# Reshaping a nanobody against an actinomycete transcriptional regulator

A threonine in one of the target's loops meets the backbone of the starting nanobody's CDR3 loop, with aspartates and an arginine nearby. The target is a transcriptional regulator from Actinomycetes, possibly a single domain of it. All structures and binding outcomes here are computed, and none comes from an assay.

Target: MIADDKGAVPRGYRFADHVPYDTPDDLSELQGPTSGIVRVGPHIDTSQDPTYDLADASDLIALYSAVVRAGSADDHRRLLDRATLERLWPDLVLPHRCRETWTAHFPRLRTLGLRALSV

Starting nanobody: QVQLVESGGGLVQAGGSLRLSCAASGRKVSRSAMGWFRQAPGKEREIVGAIRSNGGSTYYADSVRGRVTISRDYAQNTVYLQMNSLKPEDTAVYYCAARRGIDDLRDFRAETIQYWGQGTQVTVSS

In silico complex, binder last:
Amino acid sequence: MIADDKGAVPRGYRFADHVPYDTPDDLSELQGPTSGIVRVGPHIDTSQDPTYDLADASDLIALYSAVVRAGSADDHRRLLDRATLERLWPDLVLPHRCRETWTAHFPRLRTLGLRALSV
Amino acid sequence: QVQLVESGGGLVQAGGSLRLSCAASGRKVSRSAMGWFRQAPGKEREIVGAIRSNGGSTYYADSVRGRVTISRDYAQNTVYLQMNSLKPEDTAVYYCAARRGIDDLRDFRAETIQYWGQGTQVTVSS
């Protein structure tokens, strides 16, 4: 049996401070749309308006933040564009553990930094 | 552009009441959960409570449960925090908060909030 389940994601591990974050295998896989309107599923956007206009800067940041945080690797591949992700990375609103997971897998994102939060 | 503007803070005696208001601009924010956080001096910002876009479900932190009520006025795109039986430990800056795309109150947390108001001071004197 595959040993990659050892210490990976135990049952019940999704609560609050222990939610596992998925990532794509490689940023080059990210060839999602760069224009138009994107609709996402309820696992990504639980609101009554799960649509995003990629031409709107605020929508784009919100979409990328939601997909990075809550998307599966398949969602990442379908919905994110690499160049767009790298450009937006400092501005994304992500939980600390989510950001750390991605920058651990993708050192290029770590070099792009984090814009100061307005908290 | 989304903006949240709080009002209604001030000085009140212990046992008194205050009603905070948060006027929101932006149609997509009105379709998401909104809520209130507070931050006392030297402490981290903590949730007070939240309300879903449809007004049917609310969440309140244990420290305020039974003493506060959150409601929404959709015509004015405004969220209210009614606070009763106020205690000196309720003294804090109160912030309205929203994240478009979050209407599940379990995900309404400080680290996922995209829009914060500028805050309104509530001071409860003994």
């Amino acid at each position: 049996m595959i040993a990659d389940d050892k210490g990976a994601v135990p049952r019940g591990y999704r609560f609050a401070d222990h939610v596992p974050y998925d990532t794509p295998d490689d940023l080059s896989e990210l060839q999602g749309p760069t224009s138009g309107i994107v609709r996402v599923g309820p696992h990504i956007d639980t609101s009554q308006d799960p649509t995003y206009d990629l031409a709107d800067a605020s929508d784009l940041i919100a979409l990328y933040s939601a997909v990075v945080r809550a998307g599966s690797a398949d969602d990442h591949r379908r919905l994110l564009d690499r160049a767009t992700l790298e450009r937006l990375w400092p501005d994304l609103v992500l939980p600390h553990r989510c950001r750390e997971t991605w920058t651990a897998h993708f050192p290029r994102l770590r070099t792009l930094g984090l814009r100061a939060l307005s908290v | 552009q989304v903006q949240l503007v709080e009002s209604g803070g001030g000085l009140v005696q212990a046992g008194g009441s205050l009603r905070l208001s948060c006027a929101a601009s932006g149609r997509k924010v009105s379709r998401s959960a909104m809520g209130w956080f507070r931050q006392a001096p030297g402490k981290e910002r903590e949730i007070v409570g939240a309300i879903r876009s449809n007004g049917g479900s609310t969440y309140y932190a244990d420290s305020v449960r039974g003493r506060v009520t959150i409601s929404r006025d959709y015509a004015q795109n405004t969220v209210y925090l009614q606070m009763n039986s106020l205690k000196p430990e309720d003294t804090a800056v109160y912030y309205c908060a929203a994240r478009r795309g979050i209407d599940d109150l379990r995900d309404f947390r400080a680290e996922t909030i995209q829009y914060w108001g500028q805050g309104t001071q509530v001071t409860v004197s003994s």

Numbering is sequential along each chain, not by an antibody scheme. Substitutions are always in the binder, and each design is compared with the working design, the best so far.

## Design 1: I102N+D103N+E111L

In CDR3, Ile102 grazes target Thr46, Ser47 and Arg69. Asp103 hydrogen-bonds through its backbone to Thr46 and rests on Ser47, while Glu111 lies against target Pro95. The variant is predicted to be a much weaker binder than the starting nanobody. No reliable pose emerges, and the substitutions cannot be judged separately.

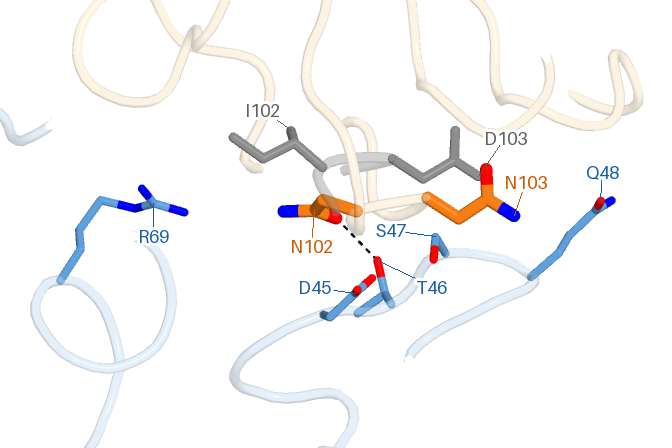
D103N and I102N near target Thr46, Ser47 and Arg69, with old side chains gray, new ones orange and target residues blue. Only one of the repeated predictions is pictured each time, with dashes for its possible hydrogen bonds; a bond that most other predictions lack is treated as absent in the text.

## Design 2: G101Q+R109L

Binder Gly101 makes a main-chain hydrogen bond with the backbone of target Thr46, and Arg109 brushes target Ala16. The computed verdict is a badly impaired binder. Its placement is uncertain. Glutamine may crowd the backbone pairing, though R109L could also contribute.

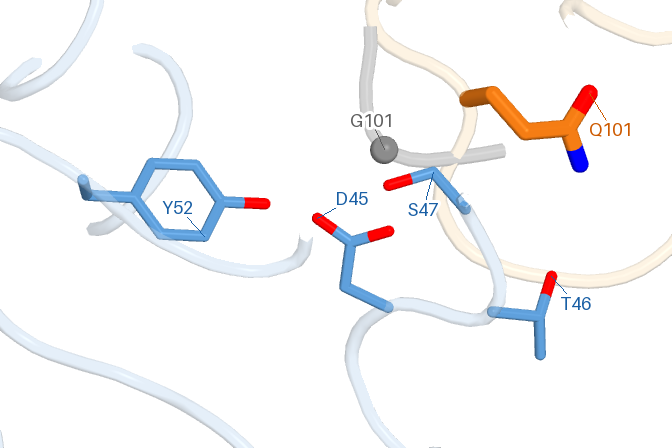
G101Q near target Asp45, Thr46, Ser47 and Tyr52.

## Design 3: G101Y

Gly101, the backbone partner of target Thr46, now changes alone. Predicted binding is greatly weakened, with no dependable pose. Glycine probably allows a close approach or a backbone turn that a residue with a side chain cannot match.

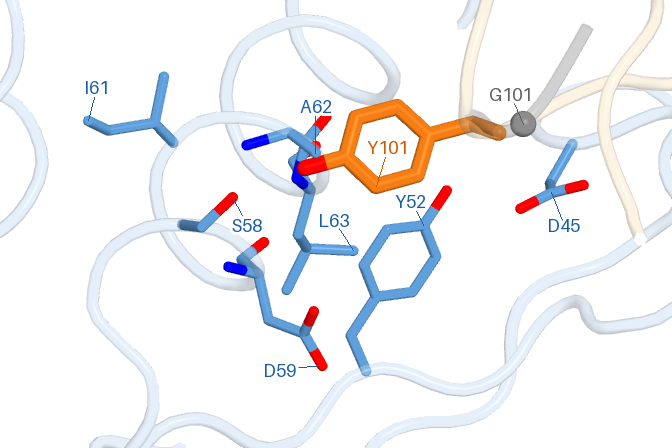
G101Y overlaid on the working design's pose, near target Asp45, Tyr52, Asp59 and Ala62.

## Design 4: K28G+D103K

Lys28 in CDR1 rests on target Asp49, hydrogen-bonds to the Thr51 backbone and forms a salt bridge with Asp59. Binder Asp103 contacts target Thr46 and Ser47. With both substitutions applied, binding is expected to fall sharply. The model finds no convincing arrangement, so neither change can be singled out.

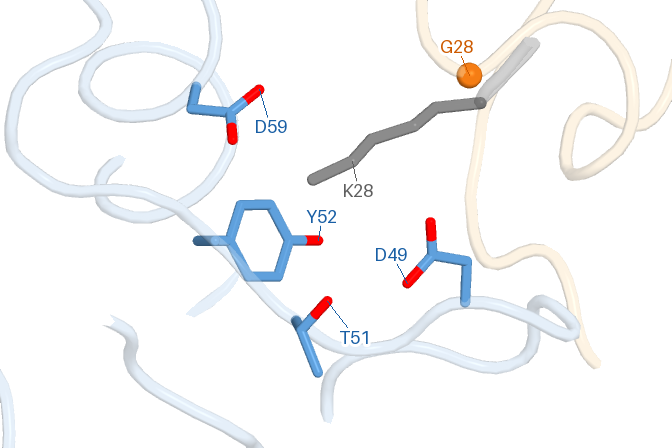
K28G overlaid on the working design's pose, near target Asp49, Thr51 and Asp59.

## Design 5: I113F

Ile113 in CDR3 only just reaches target Val93. Modelled affinity after I113F turns out far lower. The pose is unresolved, and such a slight original contact does not explain the loss.

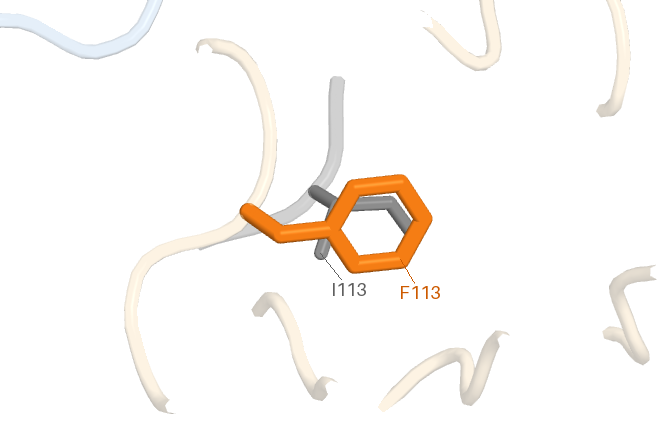
I113F, with no target residue close enough to be drawn.

## Design 6: G101F+T112Y+Q114I

Binder Gly101 pairs with target Thr46, Thr112 skims Arg69, Val93 and Pro95, and Gln114 sits against Ala62 and Val93. The target is predicted to find this variant a far looser partner. No clear pose forms. This fits a need for glycine at 101, although only design 3 isolates that position.

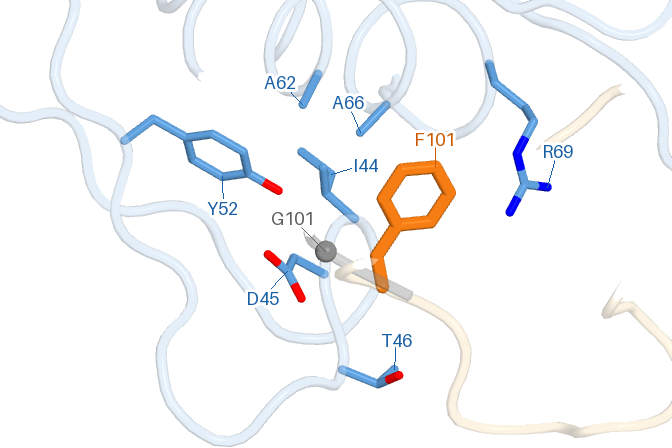
G101F near target Asp45, Thr46, Tyr52 and Arg69.

## Design 7: K28G+I102L+D103R

Binder Lys28 engages target Asp49, Thr51 and Asp59. Ile102 lightly touches Thr46, Ser47 and Arg69, and Asp103 contacts Thr46 and Ser47. This variant is predicted to be a much stronger binder and becomes the working design.

The pose shifts. Gly28 has no lasting contact, but neighbouring Arg27 gains salt bridges to target Asp53, Asp56 and Asp59. Leu102 takes over the Thr46 backbone pairing from Gly101, and Arg103 lies against target His43 and Ala70. The gain plausibly comes from this new seating as a whole. K28G also appears in design 4, so it does not guarantee an improvement.

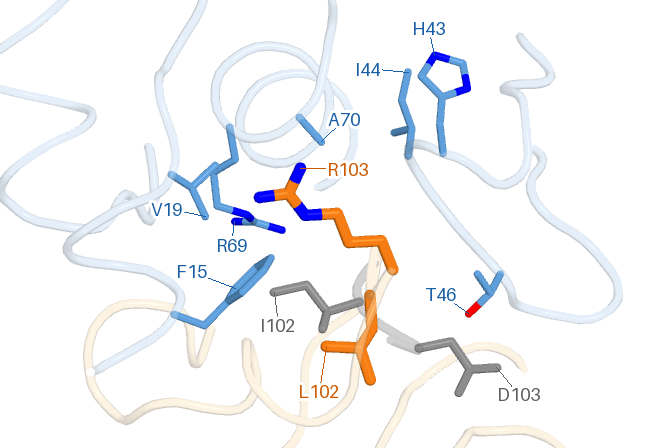
D103R and I102L near target His43, Thr46 and Ala70, with the earlier binder overlaid on the variant's pose.

## Design 8: L102I+R103A

Binder Leu102 hydrogen-bonds through its backbone to target Thr46, and Arg103 rests on His43 and Ala70. The computed verdict is an improved binder, and both substitutions are carried forward.

The restored Ile102 keeps the Thr46 bonds and adds a backbone pairing with target Ile44. Ala103 still touches His43, while binder Arg27 loses Asp53. A short side chain at 103 may let the backbones fit more closely, or the β-branched isoleucine may favor an extended chain. Their shares are unknown.

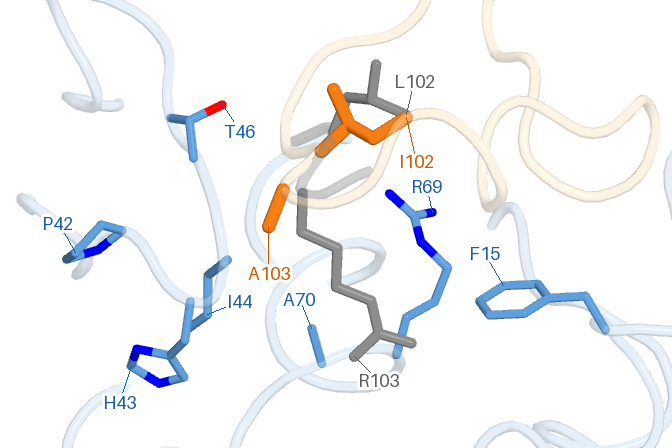
R103A and L102I near target His43, Ile44 and Thr46.

## Design 9: R31Q

Arg31 in CDR1 lies along target Asp49, forms a salt bridge with it and hydrogen-bonds to the Thr51 backbone. Predicted binding is severely weakened, and the pose becomes unreliable. Glutamine can donate hydrogen bonds, but probably lacks the charge and reach that suit this acidic spot.

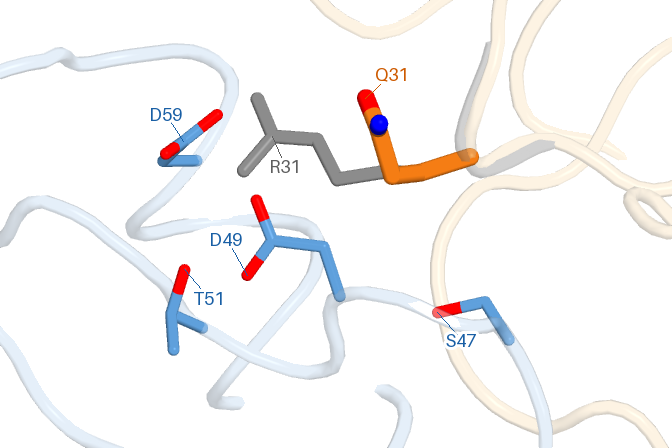
R31Q overlaid on the working design's pose, near target Ser47, Asp49 and Thr51.

## Design 10: R27N+D104G+I113S

Binder Arg27 forms salt bridges with target Asp56 and Asp59, Asp104 leans on Phe15, and Ile113 grazes Val93. With these substitutions, binding is expected to drop steeply. No settled pose results. Losing the charge at 27 is a plausible cause, though the CDR3 changes confound it.

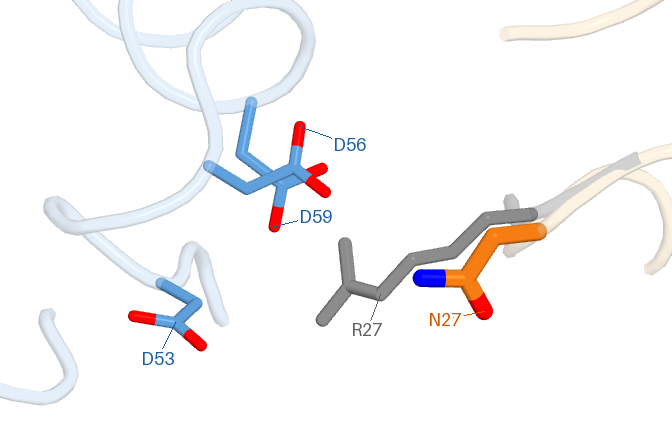
R27N overlaid on the working design's pose, near target Asp53, Asp56 and Asp59.

## Design 11: R27Y+R52T+E111W

Binder Arg27 pairs with target Asp56 and Asp59, Arg52 in CDR2 hydrogen-bonds to Thr46, and Glu111 rests on Pro95. Modelled affinity comes out far lower, without a trustworthy pose. Tyrosine cannot form the salt bridges and threonine may fall short of Thr46, but no substitution is isolated.

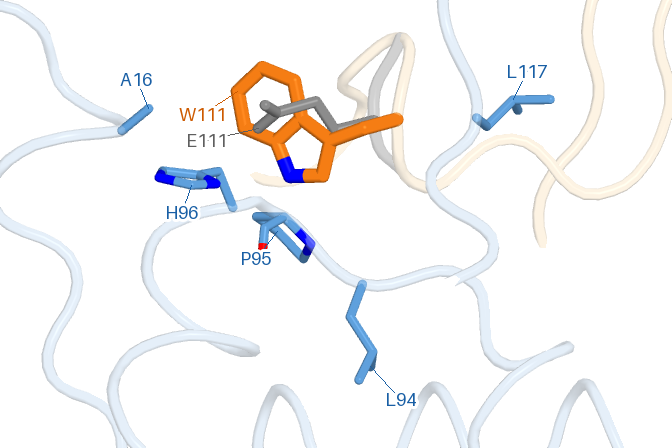
E111W overlaid on the working design's pose, near target Leu94, Pro95 and His96.

## Design 12: A103Y+Y115R

Binder Ala103 touches target His43, and Tyr115 hydrogen-bonds to target Ser58. The target is predicted to hold this variant much more loosely. Its position is undetermined. A rigid ring at 103 might crowd the His43 loop, or the change at 115 might be responsible.

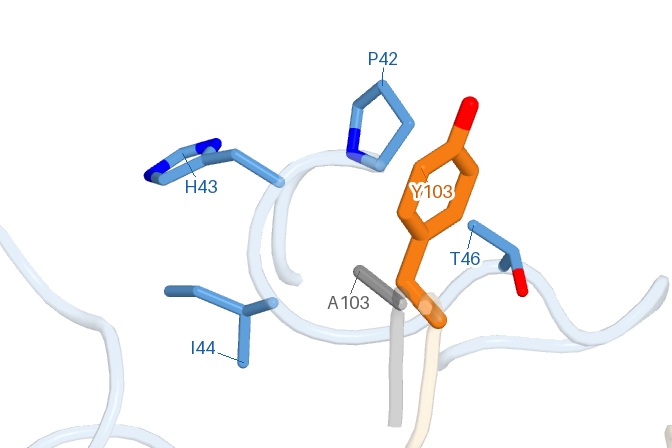
A103Y overlaid on the working design's pose, near target Pro42, His43 and Ile44.

## Design 13: S30A+R106L

Ser30 in CDR1 brushes target Gln48, and Arg106 in CDR3 lies against target Phe15. The variant is predicted to be a far weaker binder, with no credible pose. Arginine can form a cation–π contact with an aromatic ring and leucine cannot, a possible explanation that S30A leaves unconfirmed.

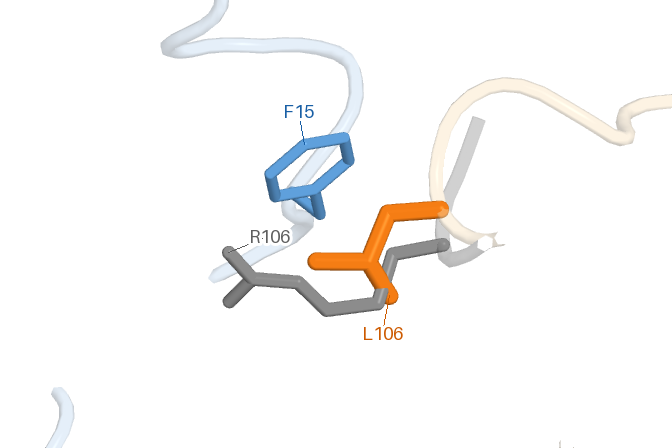
R106L overlaid on the working design's pose, beside target Phe15.

## Design 14: A103Q+D107L

Binder Ala103 rests on target His43, and Asp107 on target Phe15. The computed verdict is a heavily impaired binder. The model cannot place it firmly. Leucine might seem a natural neighbour for phenylalanine, but it removes a negative charge from a loop that passes target Arg69. Either substitution could be at fault.

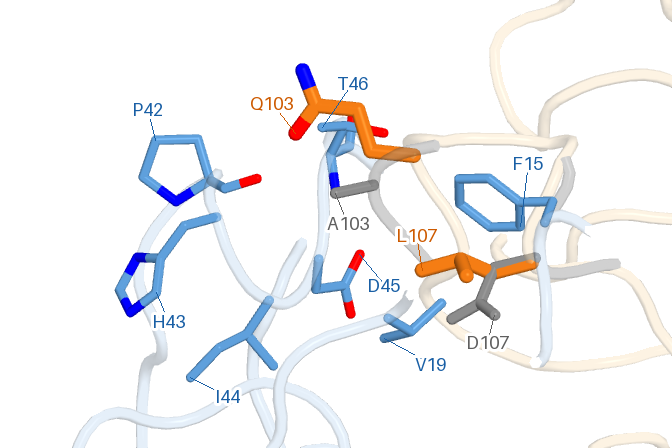
A103Q and D107L overlaid on the working design's pose, near target Phe15, His43 and Ile44.

## Design 15: R27H

Arg27, the salt-bridge partner of target Asp56 and Asp59, changes alone. Predicted binding is greatly weakened, and no stable placement appears. Histidine is shorter and mostly neutral, so it probably cannot span the aspartates. The same missing charge fits the asparagine and tyrosine variants.

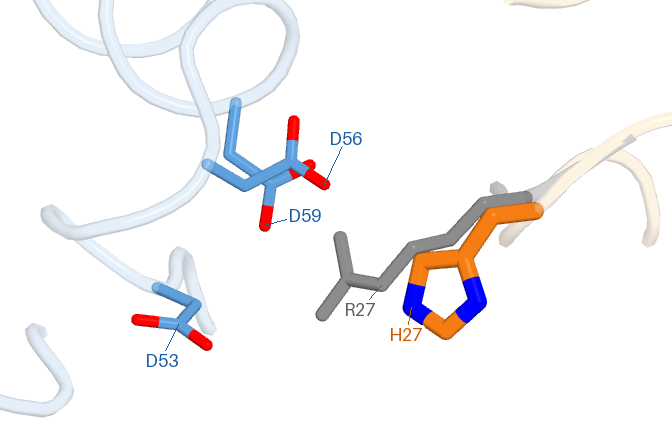
R27H overlaid on the working design's pose, near target Asp53, Asp56 and Asp59.

## Design 16: R100K

Arg100 in CDR3 hydrogen-bonds to the backbone of target Thr51, lies on Tyr52 and forms a salt bridge with Asp59. With R100K applied, binding is expected to be much reduced. The pose is uncertain even though the charge remains. Arginine's flat guanidinium group can likely serve all these partners at once in a way that lysine's amine cannot.

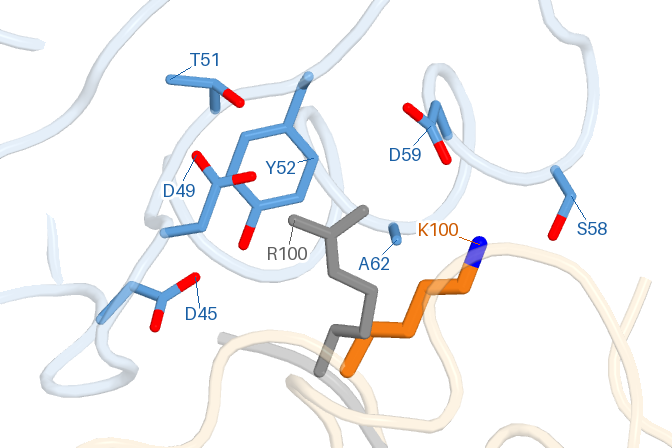
R100K overlaid on the working design's pose, near target Thr51, Tyr52 and Asp59.

## Design 17: R99A

Arg99 in CDR3 sits close to target Arg69, which is also positively charged. Modelled affinity after R99A turns out higher, and this becomes the working design.

Ala99 makes no steady contact. Binder Ala103 gains packing against target Ile44, while the Ile102 backbone bond to Ile44 and the Tyr115 bond to Ser58 disappear. Relief of charge repulsion probably outweighs those losses.

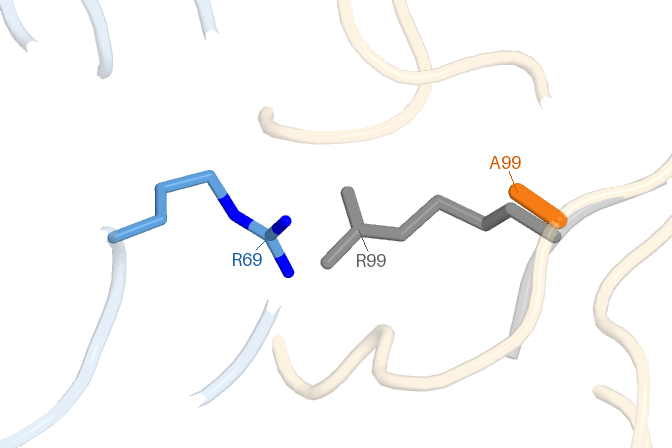
R99A beside target Arg69.

## Design 18: A103D

Binder Ala103 nestles against target His43 and Ile44. The target is predicted to find the A103D variant a far looser partner, with no well-defined pose. Aspartate is the starting residue here, but in the shifted pose it would probably press a charge against Ile44, near target Asp45. Size alone is an unlikely cause, since arginine is accommodated in design 7.

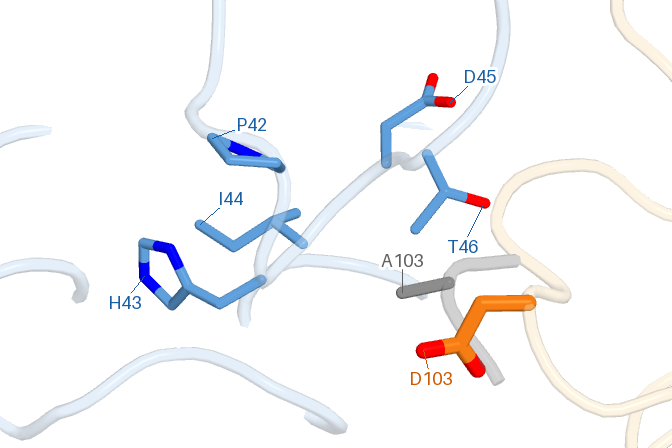
A103D near target His43, Ile44 and Asp45.

## What the target wants

Design 17 is the best overall. It differs from the start by K28G+R99A+D103A, has a confidently modelled interface and is predicted to bind far more strongly.

Final nanobody: QVQLVESGGGLVQAGGSLRLSCAASGRGVSRSAMGWFRQAPGKEREIVGAIRSNGGSTYYADSVRGRVTISRDYAQNTVYLQMNSLKPEDTAVYYCAAARGIADLRDFRAETIQYWGQGTQVTVSS

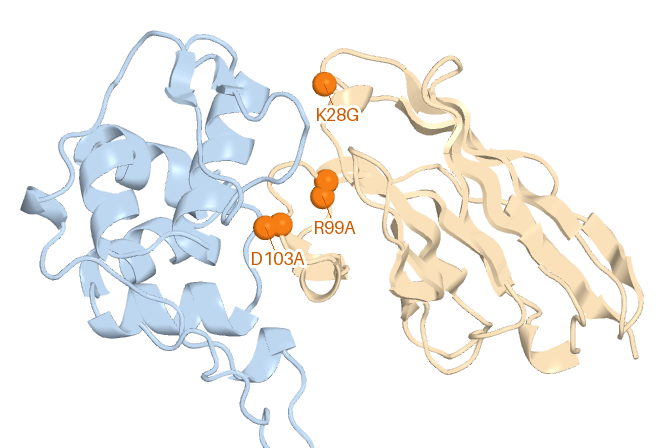
The whole final complex, with the target pale blue, the binder pale orange and side chains that differ from the start as orange spheres.

The predictions favor arginines facing the target's acidic patch: binder Arg27 at Asp56 and Asp59, Arg31 at Asp49 and Thr51, and Arg100 at Thr51, Tyr52 and Asp59. Each is replaced alone at a large predicted cost, even when lysine keeps the charge at 100.

At the target's His43–Thr46 loop, they favor backbone hydrogen bonding from binder Ile102, flanked by Gly101 and a small, neutral Ala103. Arg52 and Asn54 in CDR2 also hydrogen-bond to Thr46.

Around target Arg69, they favor a neutral residue at binder position 99, and the final model has binder Asp107 forming a salt bridge there. Binder Arg106 on Phe15, Arg109 at Ala16 and Asp17, and Glu111 and Thr112 on Pro95 complete the interface, though none is tested alone.

The predictions argue against a positive charge at 99, bulk at 101, aspartate at 103 in the final pose, phenylalanine at 113 in the starting pose, and giving up the arginines that meet the acidic patch.